The target is a DUF2513 domain-containing protein from Lactobacillales: MKLNHECVREMLLSIEEIPYQQAILGLDFYEIIKSSRLSIFSQEDLEYTIIQLVDASYIDGVITFDHAQNIMDDLKHMTWEGHKFLDTIRDNKVWTDTKKVTSKFSSVSITMVETVASNVLTNIISKQMGLS

The starting design is a 93-residue minibinder: GKFRVAIQATDEPDVYRVTVTDESGESVTALLKVDGKAVEVLENVDINVKPVEDAPVSPYAGLQVDLSGKDLDLIDALREVKLAIRAAARAAQ

The two are predicted to dock like this:
Amino acid sequence: MKLNHECVREMLLSIEEIPYQQAILGLDFYEIIKSSRLSIFSQEDLEYTIIQLVDASYIDGVITFDHAQNIMDDLKHMTWEGHKFLDTIRDNKVWTDTKKVTSKFSSVSITMVETVASNVLTNIISKQMGLS
Amino acid sequence: GKFRVAIQATDEPDVYRVTVTDESGESVTALLKVDGKAVEVLENVDINVKPVEDAPVSPYAGLQVDLSGKDLDLIDALREVKLAIRAAARAAQ
């Protein structure tokens, strides 16, 4: 199954919006996906996205499935790596330019998206500072 | 284990007050809403808030939560209770 990069970005934005004092009891996948940001994505994209975020260590936790094939999430918090990634892709220009590069390939890993986004951001900063 | 757990109903349907108290008598309390497959934390976690007297009977009042075998603080224990409530709610669906 291909990773929906738009879903990745919107899910991280939804998680960031959770107040800290509520988040200290951990995250809940089925509560996260109630966000209006995420209403346009299929259940399959939402499930695959949280699995990939945990596997990439952007979200600290464990994902399994119960008898009824529901996600059994034991999610704690967004990691330093997750925050860094989100801060890089948060800006609409960085994200648009990143998608222009990654859309030229049939499948791109979340770590490759991070690499491309970081290069896009560095290039924008360099041009604005007159360093190129 | 080392903790006492109180899961109390509130005036709102599907909203529960969960208090975990340690051996020293310190406690933490959260309001949790069970909504389908999710458990939402409605308010900030409160420290040293004791269970409410004369609270309505909760369907989770008899829930057994295994807090043994781990080096848990109060917040960790409360999180385990939240996960147990979620598991029980999903099993009843």
């Amino acid at each position: 199954m291909k990773l929906n990069h738009e879903c990745v970005r919107e899910m991280l934005l939804s998680i960031e919006e959770i107040p800290y004092q509520q988040a200290i009891l951990g995250l809940d996948f089925y509560e996260i996906i109630k966000s209006s940001r995420l209403s346009i994505f299929s259940q399959e994209d939402l499930e695959y996205t949280i699995i990939q975020l945990v596997d990439a260590s952007y979200i600290d936790g464990v994902i399994t499935f119960d008898h009824a094939q529901n996600i059994m999430d034991d999610l704690k918090h967004m990691t330093w790596e997750g925050h860094k990634f989100l801060d890089t892709i948060r800006d609409n220009k960085v994200w648009t330019d990143t998608k222009k590069v990654t859309s030229k390939f049939s499948s791109v890993s979340i770590t490759m998206v991070e690499t491309v986004a970081s290069n896009v951001l560095t290039n924008i900063i360099s041009k604005q500072m007159g360093l190129s | 284990g080392k903790f006492r757990v109180a899961i109390q109903a509130t005036d709102e349907p599907d909203v529960y007050r969960v208090t975990v108290t340690d051996e020293s008598g310190e406690s933490v309390t959260a309001l949790l809403k069970v909504d389908g497959k999710a458990v939402e934390v409605l308010e900030n976690v409160d420290i040293n808030v004791k269970p409410v007297e004369d609270a309505p009977v909760s369907p989770y009042a008899g829930l057994q939560v295994d807090l043994s075998g781990k080096d848990l603080d109060l917040i960790d224990a409360l999180r385990e209770v939240k996960l147990a409530i979620r598991a029980a709610a999903r099993a009843a669906q």

The site on the target spans helical residues Q21, Q22, I24, Y30, E31 and K34, a loop from L25 to D28, and strand residues D66 and N70 to K76. The binder meets it mainly with its fourth strand, the neighboring loops and its helix. Every structure and every effect on binding described here comes from computation, not experiment.

Binder V41, in the fourth strand, rests against target Q22 and L25. Is predicted binding diminished in the V41->I variant? Yes, diminished. Isoleucine keeps both contacts and adds a backbone hydrogen bond to Q22, but binder K82 loses its bond to the target's G26 backbone. The extra bulk may shift the fit slightly.

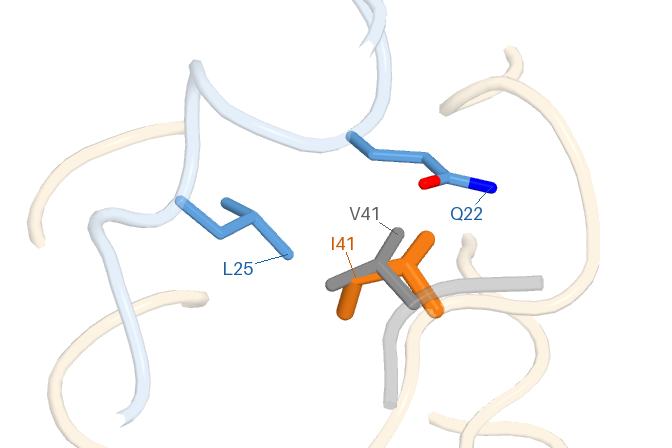
V41->I beside target Q22 and L25, with the old side chain gray, the new one orange and target residues blue. The close-ups each come from a single predicted structure, whose polar contacts are dashed; the text follows the consensus of the predictions, so the two can differ.

On the binder's helix, R79 lies against target L25 and K76, forms a salt bridge with D74 and hydrogen-bonds to the L75 backbone. Is R79->V a predicted upgrade? No, a large downgrade. No reliable bound arrangement emerges. Valine is short and uncharged, and this design apparently depends on the polar contacts it cannot make.

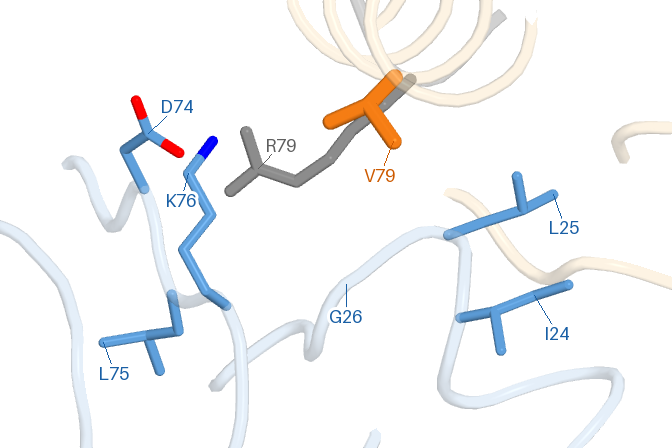
R79->V with target L25, D74, L75 and K76.

In what direction, if any, would V41->N move predicted binding, given that this binder valine touches target Q22 and L25? Downward. Asparagine reaches the same residues, but its polar amide is probably a poor neighbor for the greasy L25 side chain.

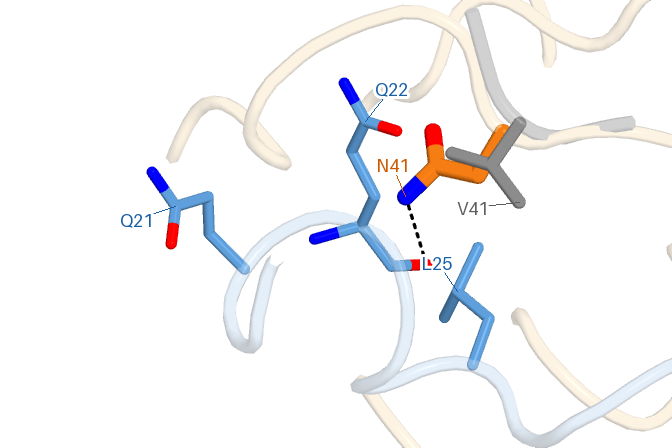
V41->N with target Q21, Q22 and L25.

Binder A30, in the third strand, grazes target L25, while R79 engages L25 and D74 to K76. A30->L with R79->L: keep or toss, binding-wise? Toss; predicted binding worsens greatly, and the complex cannot be modelled with confidence. Losing arginine's polar contacts is a plausible cause, though crowding from L30 could contribute.

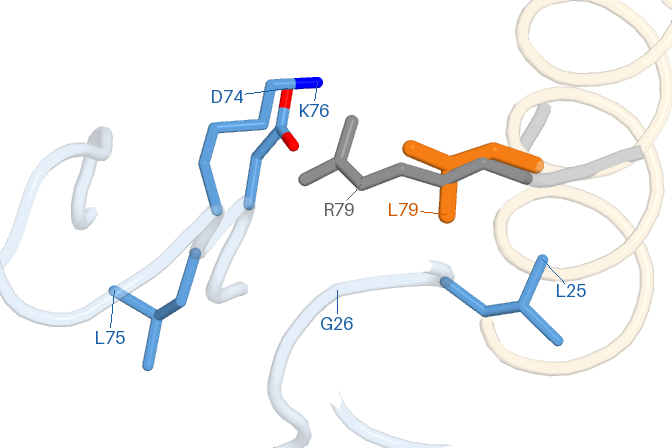
R79->L with target L25, D74, L75 and K76.

R86, on the binder's helix, forms salt bridges with target D28 and D73, and also lies along D73 and bonds to its backbone. What happens to predicted binding if we go with R86->E? It gets much weaker, and no dependable placement is found. Glutamate likely repels the aspartates that arginine attracts.

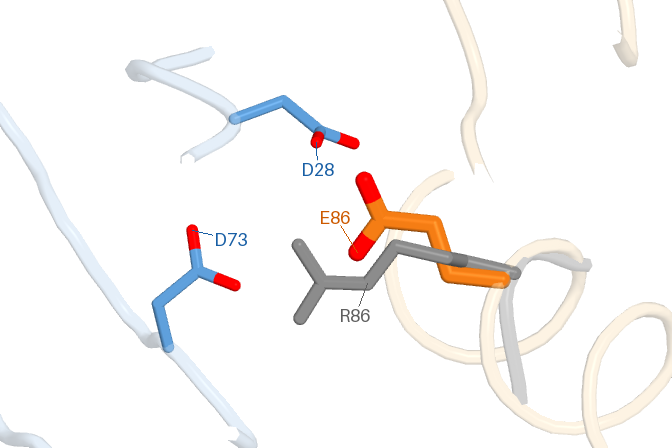
R86->E laid onto the earlier design's pose, with target D28 and D73.

In the binder's fourth strand, A38 nestles against target Y30 and E31, and V39 hydrogen-bonds through its backbone to D28. Is the A38->K, V39->I candidate a predicted improvement over the best design so far? No, it's a step backward. I39 retains the backbone bond, but K38 comes close to the like charge of target K34, whose salt bridge with binder D35 disappears. Repulsion may be responsible, although neither substitution is tested alone.

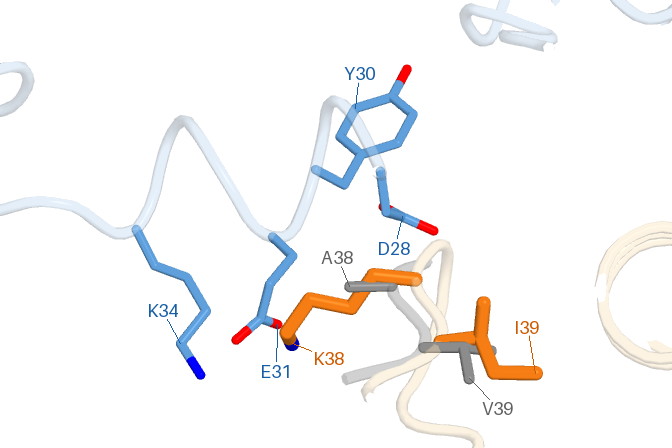
A38->K and V39->I with target D28, Y30, E31 and K34.

Binder E43 sits in a loop and only brushes target Q22. Is predicted binding diminished in the E43->V variant? Yes, it is. Valine makes only glancing contact with target Q21 and Q22, so the contacts do not explain the loss.

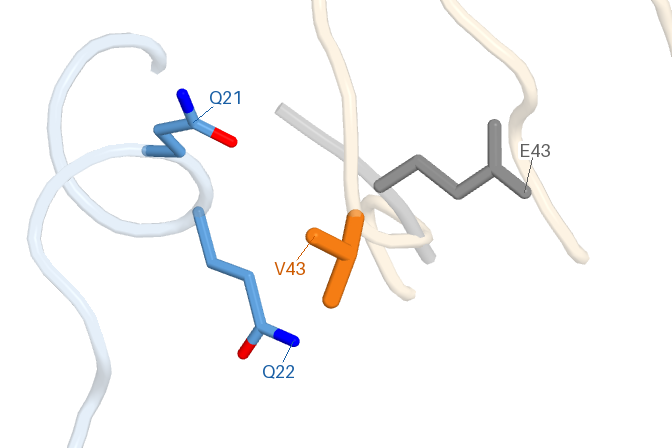
E43->V with target Q21 and Q22.

Is R79->M a predicted upgrade on the binder arginine that ties target L25 to the D74 to K76 stretch? No, a steep downgrade. Methionine lies against target L25, G26 and K76, but offers no salt bridge to D74 or hydrogen bond to L75. In this design, length alone seems not to replace that chemistry.

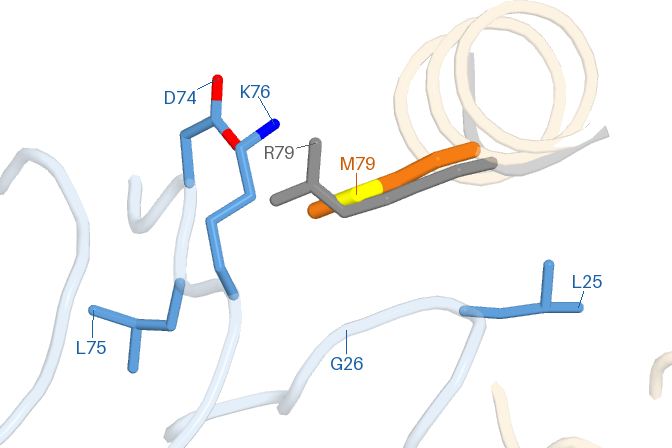
R79->M with target L25, G26, D74, L75 and K76.

On the binder's helix, L83 skims target D73 and D74, and R86 bridges D28 and D73. Which way, if any, would L83->K with R86->Y move predicted binding? Downward. K83 gains a salt bridge to D74 and Y86 hydrogen-bonds to D73, but position 86 loses its salt bridges and binder K82 lets go of the target loop's backbone. The new charge pair probably fails to repay those losses.

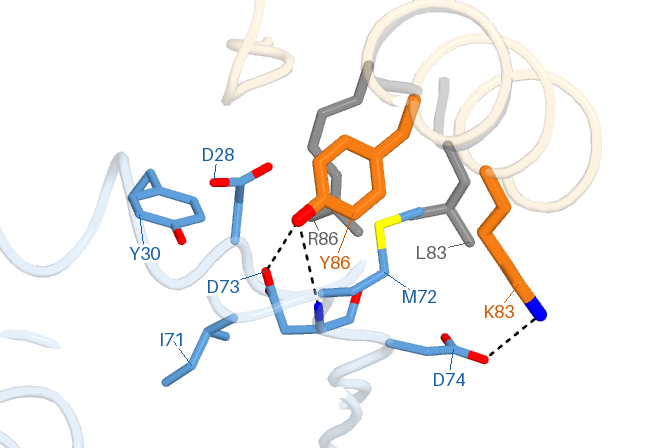
L83->K and R86->Y with target D28, D73 and D74.

Binder P13 lies in a loop with no lasting target contact, while R86 pairs with target D28 and D73. P13->K with R86->K: keep or toss? Keep; predicted binding improves, and this candidate becomes the best design so far. K86 preserves the salt bridges and the D73 backbone bond, and now touches target M72. Binder R90 trades its salt bridge with target D73 for one with D66, and binder L83 settles against D74. K13 makes no steady contact, so K86 is the likelier cause, but the two are not separated.

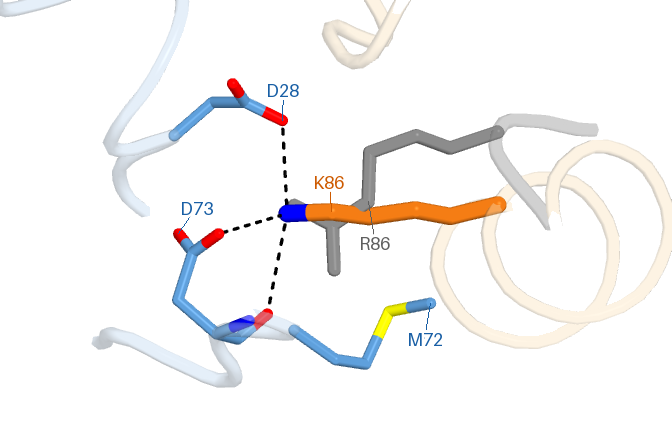
R86->K with target D28, M72 and D73.

Binder A38 touches target Y30 and E31. On the helix, binder R90 rests on target Y30 and M72, pairs with D66 and bonds to the I71 backbone. What happens to predicted binding with A38->F and R90->M? It gets far weaker. F38 meets Y30 and K34, and M90 meets Y30, N70 and M72, but arginine's polar contacts vanish. Binder D35 and K37 also lose hold of target K34 and N70, respectively. Added bulk, lost charge or both could be to blame.

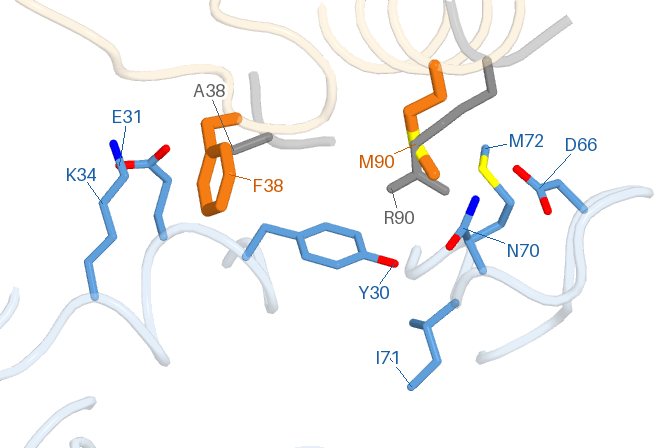
A38->F and R90->M with target Y30, E31, K34, D66, I71 and M72.

Binder V39 makes a backbone hydrogen bond to target D28. Is the V39->Y variant a predicted improvement over the best design so far? No, a step backward. Tyrosine only grazes target D28 and E31, and the bond is gone. Its large ring may push the strand out of position.

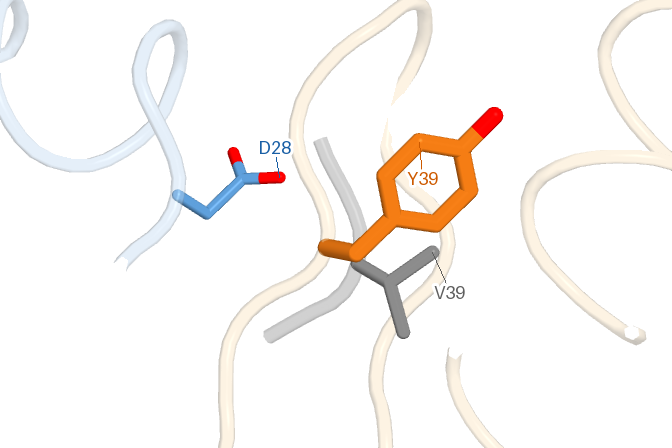
V39->Y with target D28.

Binder E40, in the fourth strand, lies against target E31, a like charge. Is predicted binding diminished in the E40->K variant? No; it is enhanced, and the substitution joins K13 and K86 in the best design so far. Lysine forms a salt bridge with E31, most likely helping by turning repulsion into attraction. Binder R79 also gains a hydrogen bond to the target's L25 backbone.

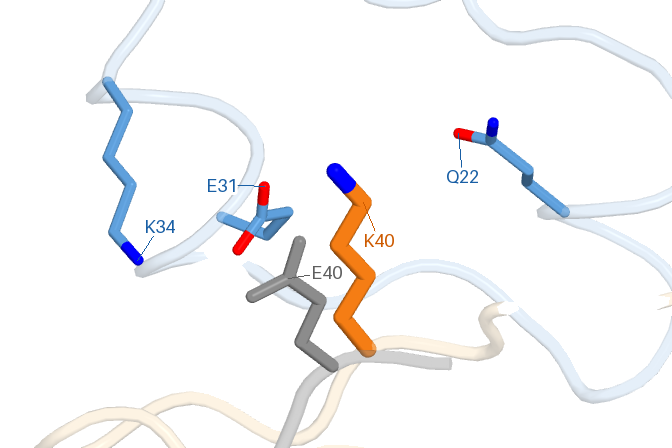
E40->K with target Q22, E31 and K34.

Binder V41 still leans on target Q22 and L25. Is V41->A a predicted upgrade? No, more of a sidegrade, and it is not adopted. Alanine scarcely reaches either residue, and binder R79 loses its contacts with target D74 to K76. The contacts do not explain this tolerance, though position 41 may accept shrinkage more readily than bulk or polarity.

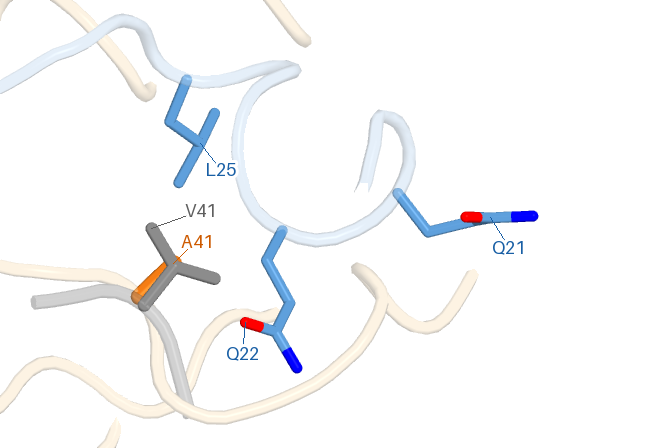
V41->A with target Q21, Q22 and L25.

V45, in a binder loop, touches target L25. In what direction, if any, would V45->L move predicted binding? It stays roughly put, so valine remains. Leucine also reaches target I24, and binder E43 gains a backbone bond to target Q21. Either nonpolar side chain seems to serve here.

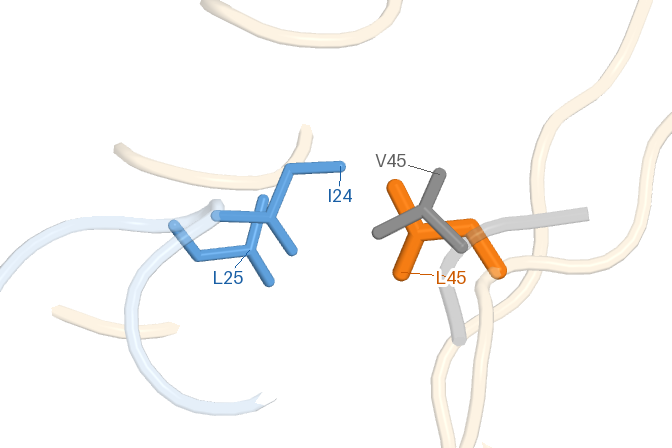
V45->L with target I24 and L25.

A87, on the binder's helix, makes slight contact with target M72. A87->P: keep or toss, binding-wise? Either; predicted binding is about the same, and alanine stays. Proline sits more closely against M72, while binder K82 exchanges its hydrogen bond to target L25 for simple contact. These changes may cancel, and proline generally strains a helix.

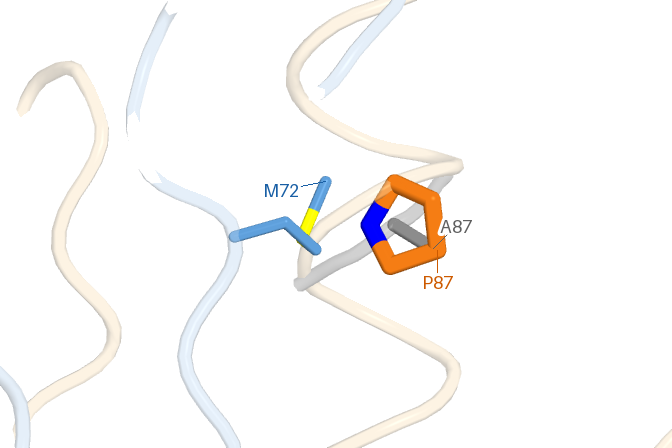
A87->P with target M72.

Binder A38 adjoins target Y30 and E31, while R79 bonds to the target's L25 and L75 backbones and pairs with D74, near the like charge of K76. What happens to predicted binding with A38->K and R79->E? It falls sharply, leaving no trustworthy model of the complex. E79 could repel target D74 and K38 could repel target K34, but their shares are unknown.

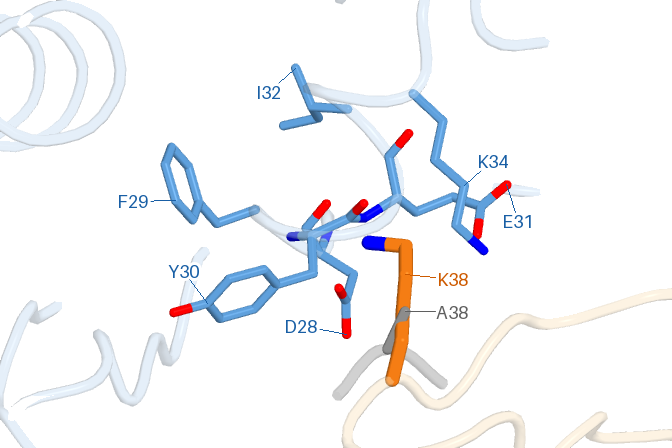
A38->K laid onto the earlier design's pose, with target D28, Y30, E31 and K34.

K82, on the binder's helix, hydrogen-bonds to the backbone of target L25 and G26. Is the K82->I variant a predicted improvement over the best design so far? No, it's on par, and lysine stays. Isoleucine rests against L25, and binder R90 gains salt bridges to target D28 and D73, while binder K40 loses its bridge to E31. The gains plausibly offset the losses.

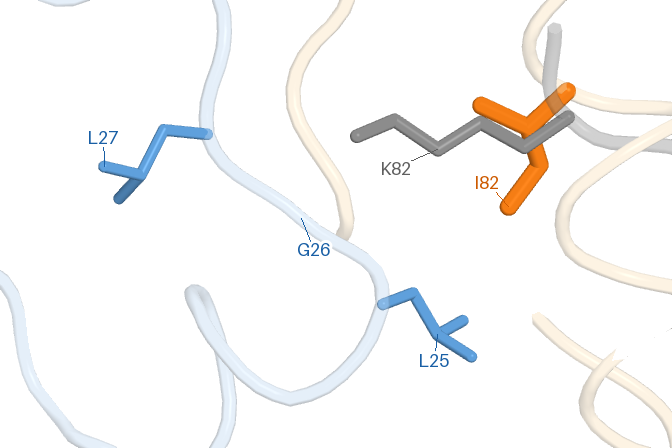
K82->I with target L25, G26 and L27.

Binder R79 engages target L25 and D74 to K76, and binder L83 rests against D74. Is predicted binding diminished in the R79->V, L83->I variant? No, it is essentially undiminished, though the candidate is not carried forward. V79 touches only L25, I83 stays against D74, and binder K40 loses its salt bridge to target E31. R79->V alone is very costly in the starting design, so I83 or the accumulated lysines may compensate; the contacts do not show how.

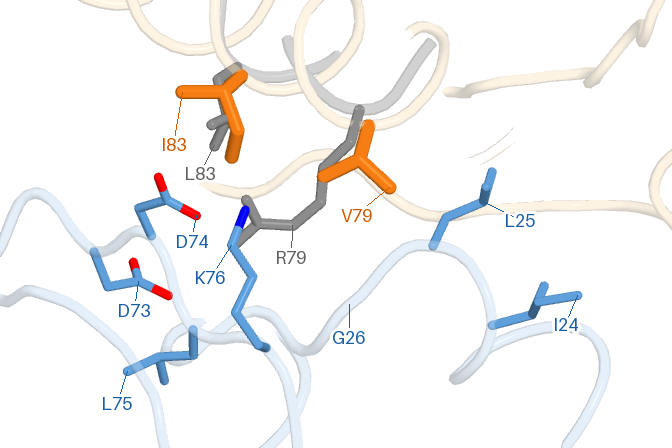
R79->V and L83->I with target L25, D74, L75 and K76.

The best design overall carries P13->K, E40->K and R86->K, has a confidently modelled interface and is predicted to bind far better than the start: GKFRVAIQATDEKDVYRVTVTDESGESVTALLKVDGKAVKVLENVDINVKPVEDAPVSPYAGLQVDLSGKDLDLIDALREVKLAIKAAARAAQ

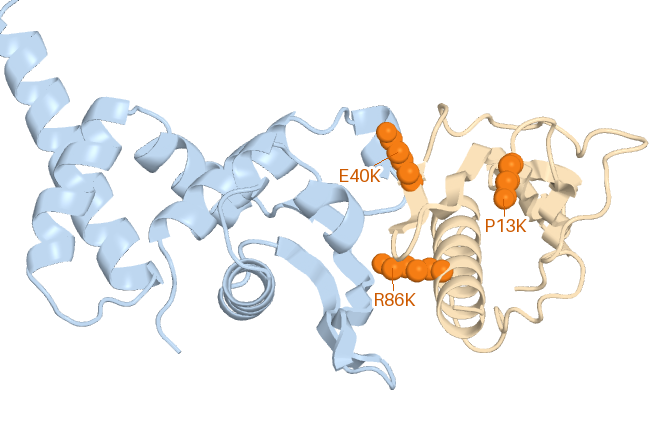
The final complex, with the target pale blue, the binder pale orange and side chains that differ from the start as orange spheres.

For this target, the predictions favor positive side chains facing its acidic ones: lysine at binder position 40 for target E31, and lysine or arginine at 86 for D28 and D73. Arginine at 79, facing target D74, is the safest choice, although valine is tolerated in one improved setting. Arginine at 90, reaching target D66 and the I71 backbone, also looks worth retaining.

Around target L25, the predictions favor modest nonpolar residues: valine or alanine at binder position 41, and valine or leucine at 45, with lysine or isoleucine acceptable at 82. Alanine at 38 and valine at 39 appear to suit the strand's close approach to target D28, Y30 and E31.

The predictions argue against negative charge at binder positions 40 and 86, tyrosine at 39, isoleucine or asparagine at 41, and valine at 43. Negative charge at 79 and large side chains at 38 are also suspect, though they appear only in paired substitutions.